# Reading the interface of a MazZ domain minibinder

The binder covers a mostly helical surface, bordered by loops, on a dATP/dGTP diphosphohydrolase MazZ domain-containing protein from Gammaproteobacteria. All structures and binding effects here are model predictions, so experiments might tell a different story.

Target sequence: MMREDTYPGLEADDFGGMTPIGNTIRDAWAFGLLPEGETCGGWTLRALQRVHEQVVAVWEDCEYDTARLPAEWRAAHERIHMAAIARALELGWKPEERELPPVPKPGGRD

Starting binder, 64 residues: MDPYEEMYRSVEPHVTPKERRAFERLLRELRAARRAGDGDRAFRAADRIISLANIVELRVAFAQ

Backbone model:
Amino acid sequence: MMREDTYPGLEADDFGGMTPIGNTIRDAWAFGLLPEGETCGGWTLRALQRVHEQVVAVWEDCEYDTARLPAEWRAAHERIHMAAIARALELGWKPEERELPPVPKPGGRD
Amino acid sequence: MDPYEEMYRSVEPHVTPKERRAFERLLRELRAARRAGDGDRAFRAADRIISLANIVELRVAFAQ
């Protein structure tokens, strides 16, 4: 992965961002490091690396335990993550057979 | 091998001590949830394992 390459944006990423970069962007929204809704389209991978480093610093401070996040960030993280799963399912994402996500209340699709 | 244990094994050489403890805790939580038949708890643990593996994978990718 070359750092000069650019990211196509969350909407162009697999299943709306069910990827390591998509995970970083969503955590950055939850932790106030990026404005929620910023899809990072056209950002260099070097710039995304800097975001990733900031996200990791937050996780390090809470020992990777969501229960230790400040309450506002924990709530945002839960909301953002569940919305991402719901969108991925609409796009045809197939989760692991053994651990299925909680069923949101969507319009449903086969 | 369980896919979540396999995920941990694939990134294990690159984890920090805090990440190692988190993986081990989450794998214990997943196994306990499966034994209890608790699908919500199992999903949440598995989801956190995937997210943690993504963090480590991305750190490795950026280091190259």
């Amino acid at each position: 992965m070359m750092r000069e390459d650019t990211y196509p944006g969350l909407e162009a990423d697999d299943f709306g961002g069910m990827t390591p970069i998509g995970n970083t962007i969503r955590d950055a929204w939850a932790f106030g490091l990026l404005p929620e809704g910023e899809t990072c389209g056209g950002w260099t991978l070097r710039a995304l690396q800097r975001v990733h480093e900031q996200v990791v610093a937050v996780w390090e401070d809470c020992e990777y335990d969501t229960a230790r996040l400040p309450a506002e960030w924990r709530a945002a993280h839960e909301r953002i993550h569940m919305a991402a799963i719901a969108r991925a399912l609409e796009l045809g994402w197939k989760p692991e057979e053994r651990e299925l996500p909680p069923v949101p209340k969507p319009g449903g699709r086969d | 091998m369980d896919p979540y244990e396999e995920m941990y094994r694939s990134v294990e050489p690159h984890v920090t001590p805090k990440e190692r403890r988190a993986f081990e805790r989450l794998l214990r939580e997943l196994r306990a949830a499966r034994r209890a038949g608790d699908g919500d708890r199992a999903f949440r643990a598995a989801d956190r394992i995937i997210s943690l593996a993504n963090i480590v994978e991305l750190r490795v990718a950026f280091a190259q």

Substitutions are always in the binder, and each design is compared with the working design, the best so far.

## R44I + E57M

What happens when R44I + E57M removes two charges from helix 3?

Predicted affinity is lower, so the start remains the working design. Binder R44's salt bridge to target E78 disappears, while M57 reaches target P104 and the pose shifts. The new packing may not repay the lost charge pair.

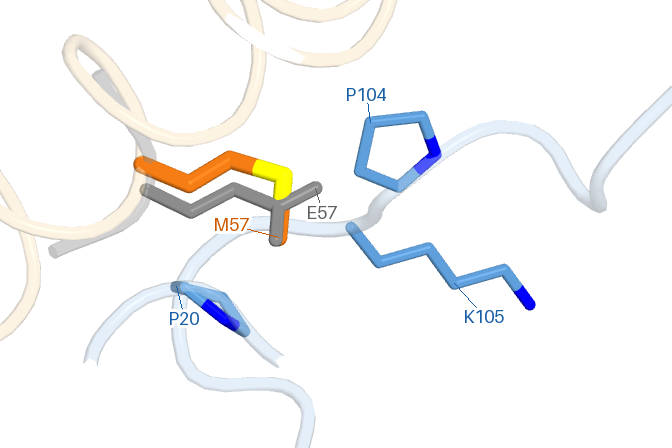
E57M near target P20 and P104, with the old side chain gray, the new one orange and target residues blue. Throughout, dashed lines are the polar contacts of just the one model drawn; the text counts only contacts that most of the models share.

## D40W

Does D40W, a large aromatic in helix 3, make a difference?

It is predicted to be harmless but no help, and is dropped. The aspartate had no steady partner; tryptophan lies against target M82, P101 and P102. More contact alone need not improve a design.

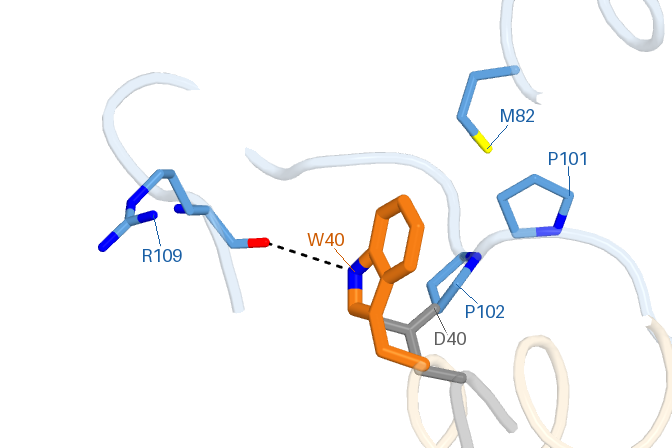
D40W with target M82, P101 and P102.

## L58E + F62A

How does L58E + F62A, late in helix 3, fare?

It ranks far worse and is discarded. Binder L58 covered target P20, I21 and H52, and F62 covered target L45, L48, Q49 and H52. The variant has no reliable pose, plausibly because a charge and a methyl group cannot fill this largely nonpolar patch.

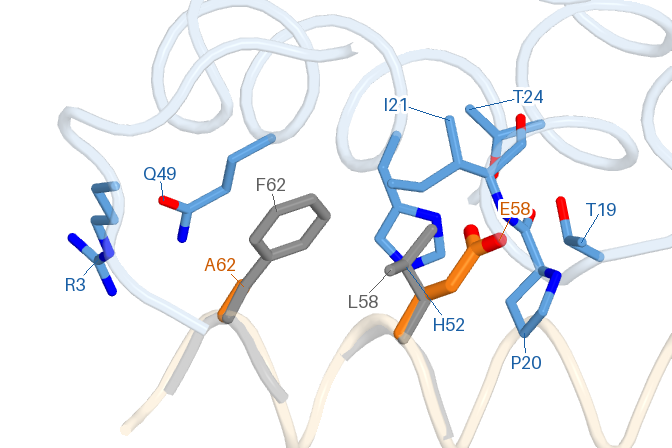
L58E + F62A laid onto the earlier pose, near target P20, I21, Q49 and H52.

## E19L

What follows from E19L in helix 2?

Predicted affinity is higher, and this becomes the working design. The glutamate hydrogen-bonded to target Y64 but sat near the like charge of target E60. Leucine still rests against Y64 and probably relieves that repulsion. Binder R48 also gains contacts with target W59 and the Y64 backbone.

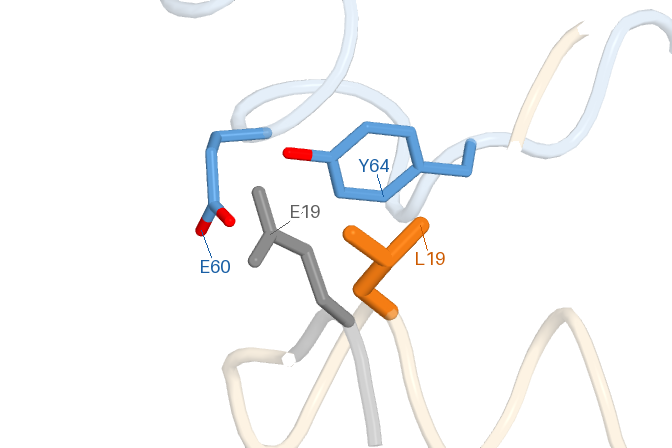
E19L beside target E60 and Y64.

## R59A + A61G

What does trimming helix 3 with R59A + A61G do?

The pair is predicted to be harmful and is rejected. Binder position 59 loses a backbone hydrogen bond to target H52, while 61 has no steady contact either way. Glycine may also loosen the helix next to binder F62.

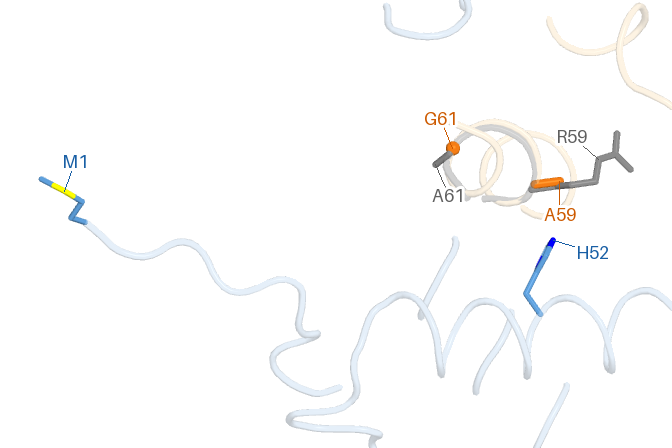
R59A + A61G near target M1 and H52.

## D47M + N54M

How do two methionines in helix 3, D47M + N54M, compare?

They are predicted to stabilize the complex, and both join the working design. Binder D47 only grazed target M82 and I85, whereas flexible, nonpolar M47 settles against target I85, W93 and P95. Binder M54 adds target M18, T19 and R98 to the asparagine's P20 and N23. The pose shifts, bringing helix 1 against target E96 and L100. This design alone cannot apportion the credit.

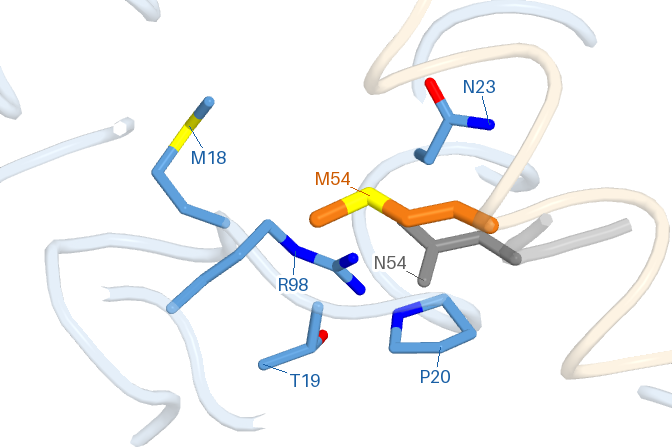
N54M among target M18, T19, P20, N23 and R98.

## L19A + R48P

What comes of L19A + R48P, in helices 2 and 3?

It scores below the working design and is set aside. Alanine still touches target Y64, but proline gives up the arginine's packing on target W59 and T66 and its hydrogen bond to the Y64 backbone. Proline may also distort the helix.

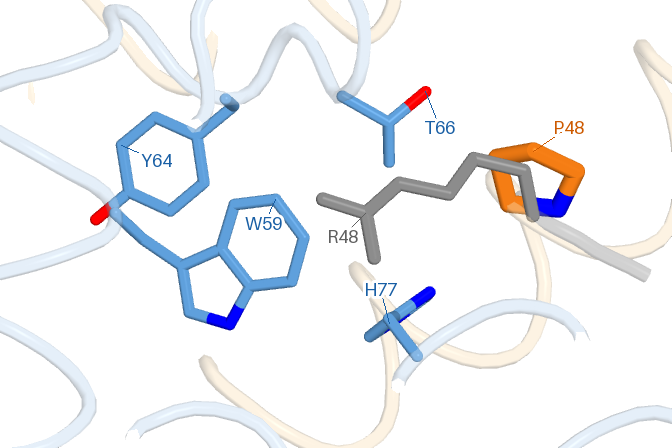
R48P near target W59, Y64 and T66.

## S10R

Does S10R in helix 1 matter?

Predicted affinity is essentially unchanged, so serine stays. It touched target L100, while arginine finds no steady partner, suggesting that this contact contributes little.

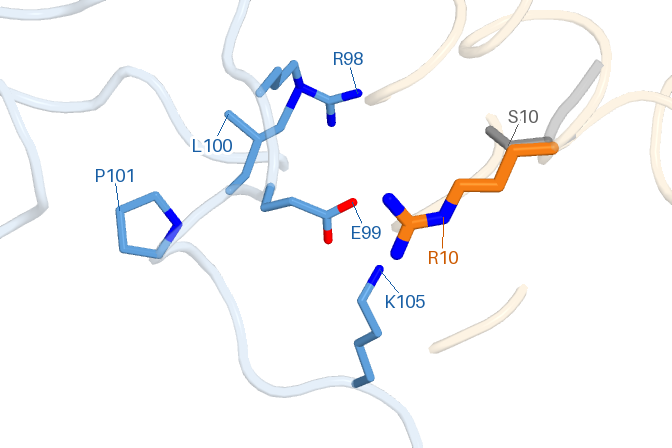
S10R near target R98, E99 and L100.

## T16R + S51Y

Where does T16R + S51Y, in a loop and helix 3, rank?

It ranks worse and is not kept. Arginine loses the threonine's faint contact with target E60. Tyrosine trades the serine's hydrogen bonds with target N23 for bonds to target D27 and W59. Binder M54 also loses touch with N23, so the ring may crowd this spot.

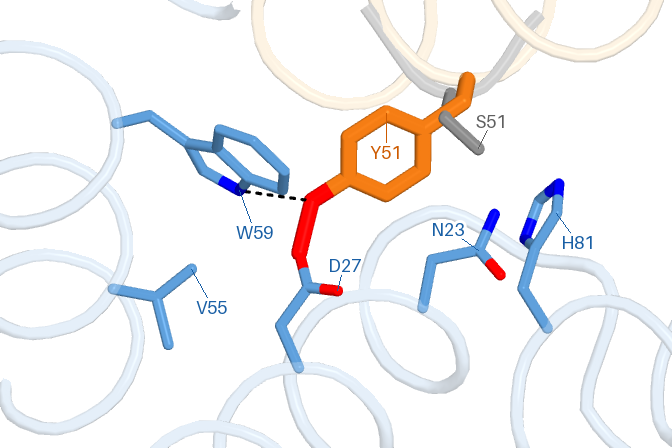
S51Y with target N23, D27 and W59.

## M54N

What if M54N restores the original residue in helix 3?

It scores about level, and methionine is retained. Asparagine covers less surface but keeps target P20 and N23 and hydrogen-bonds to target R98. This points to D47M as the main source of the earlier gain.

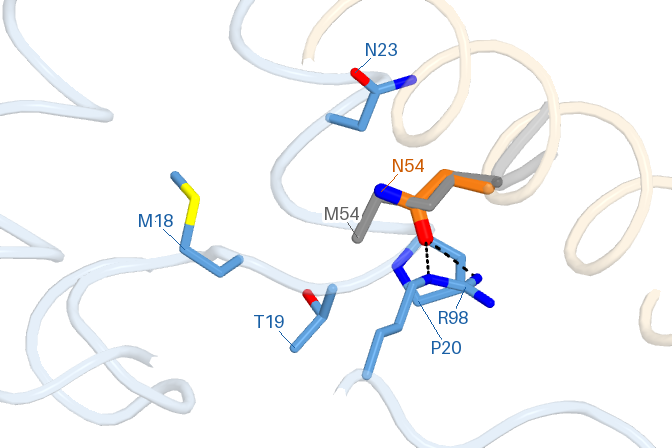
M54N beside target P20, N23 and R98.

## K18L + F43W

What is the effect of K18L + F43W, in helices 2 and 3?

The pair is predicted to be neutral and is not adopted. Leucine loses the lysine's bonds to target E60 but still packs against target E63 and Y64. Tryptophan extends the phenylalanine's contact from target I85 to L89 and P95. The effects may be small or may cancel.

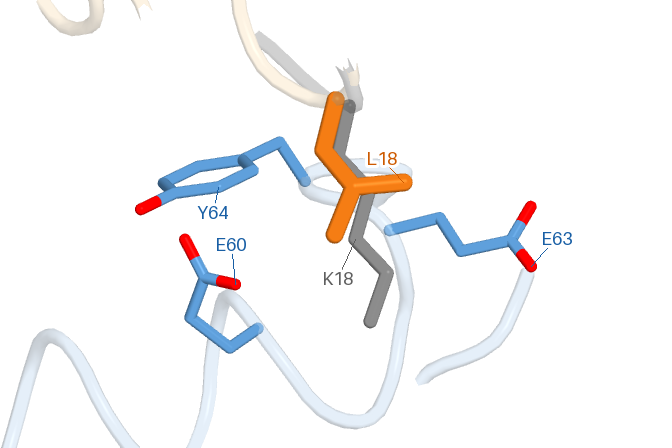
K18L near target E60, E63 and Y64.

## L19Q + M47Y

How does L19Q + M47Y, in helices 2 and 3, perform?

Predicted affinity holds steady, and the working design stands. Glutamine hydrogen-bonds to target Y64, as the original glutamate did, but without its charge. Tyrosine keeps the methionine's contacts with target I85 and W93 and hydrogen-bonds to target H81.

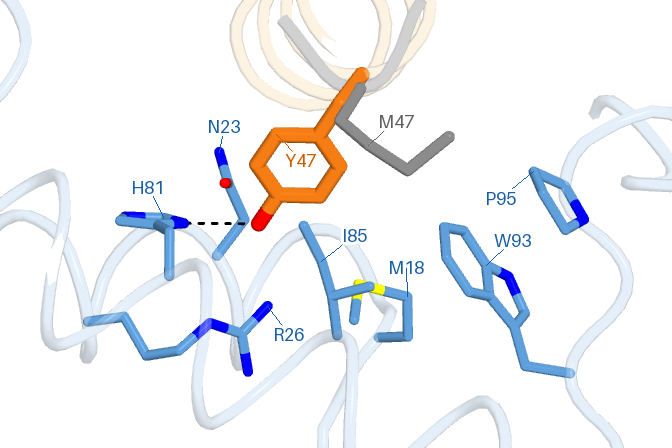
M47Y among target H81, I85 and W93.

## A53Y + R59N

Does A53Y + R59N in helix 3 change the ranking?

It ranks about the same and goes no further. The alanine brushed target R98, and tyrosine makes no lasting contact. Asparagine hydrogen-bonds to target H52, which the arginine only skimmed, but binder E57 loses its salt bridge to target R98.

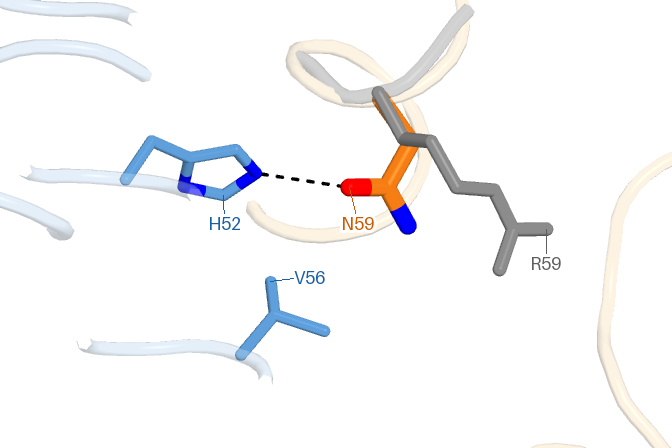
R59N near target H52 and V56.

## F43I + F62S

What results from F43I + F62S in helix 3?

It is predicted to destabilize the complex and is dropped. Isoleucine loses the ring's contact with target I85. Serine hydrogen-bonds to target Q49 but abandons target L45, L48 and H52, probably a poor exchange for aromatic packing, though either substitution could contribute.

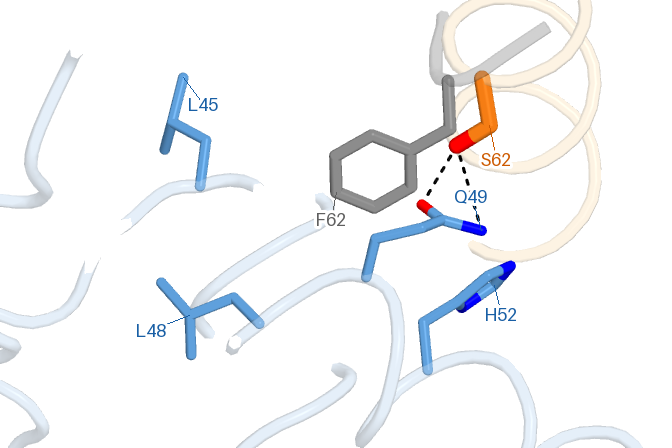
F62S facing target L45, L48, Q49 and H52.

## K18Q + L19V

How does helix 2 respond to K18Q + L19V?

The pair is predicted to be harmless, with no gain to carry forward. Glutamine loses the lysine's salt bridge to target E60 but keeps the hydrogen bond to its backbone. Valine, like leucine, lies against target Y64.

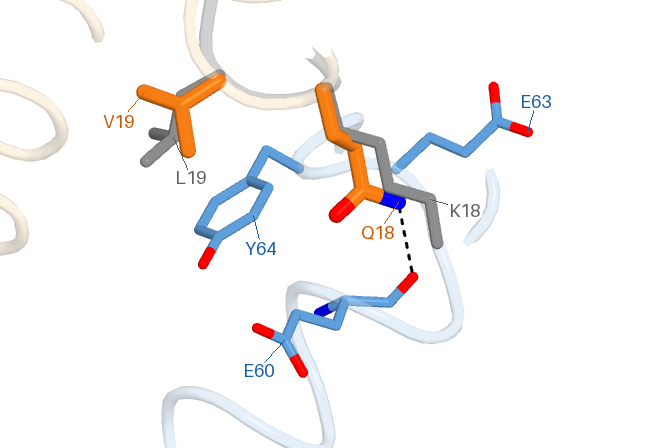
K18Q + L19V beside target E60, E63 and Y64.

## A22I + R48I

What do two isoleucines, A22I + R48I, do in helices 2 and 3?

Predicted affinity is far lower, and neither is kept. Binder I22 presses on target Y64, which alanine only grazed. Binder I48 keeps target T66 but loses the arginine's contacts with target W59 and the Y64 backbone, and the pose shifts. Crowding at 22, the lost arginine or both may be responsible.

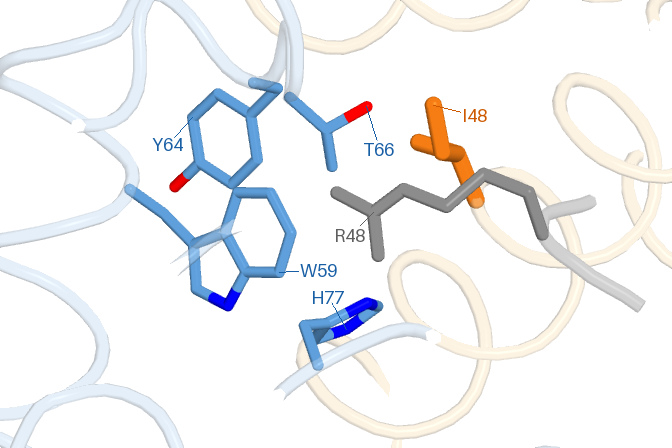
R48I near target W59, Y64 and T66.

## What this target wants from a binder

The best design carries E19L + D47M + N54M and ranks far better than the start, with a confidently predicted interface.

Final sequence: MDPYEEMYRSVEPHVTPKLRRAFERLLRELRAARRAGDGDRAFRAAMRIISLAMIVELRVAFAQ

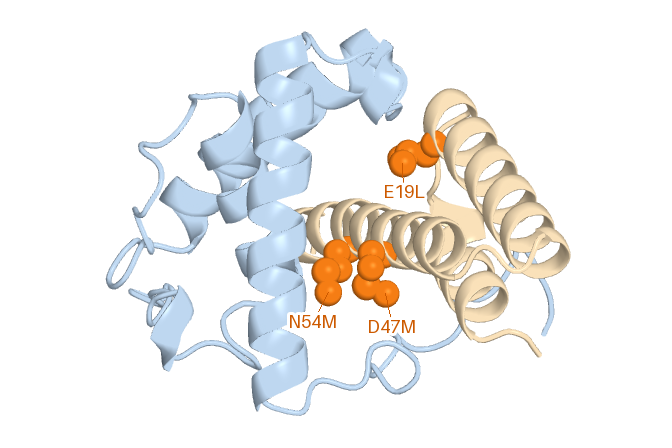
The final complex, with the target pale blue, the binder pale orange and substituted side chains as orange spheres.

The predictions favor a helix 3 that lays large nonpolar side chains on the target: L58 and F62 over the patch around target P20, L45 and H52, and methionine or tyrosine at 47 against target I85 and W93. They also favor keeping binder R48 beside target W59 and Y64, with an uncharged residue at binder 19, such as leucine, valine or glutamine. Binder positions 10, 18 and 54 appear more forgiving.

Acidic residues at binder 19 and 47 look best avoided. So do shrinking F62, charging L58, replacing R48, enlarging A22 or S51, and placing proline or glycine in helix 3, although each of these was tested only alongside another substitution.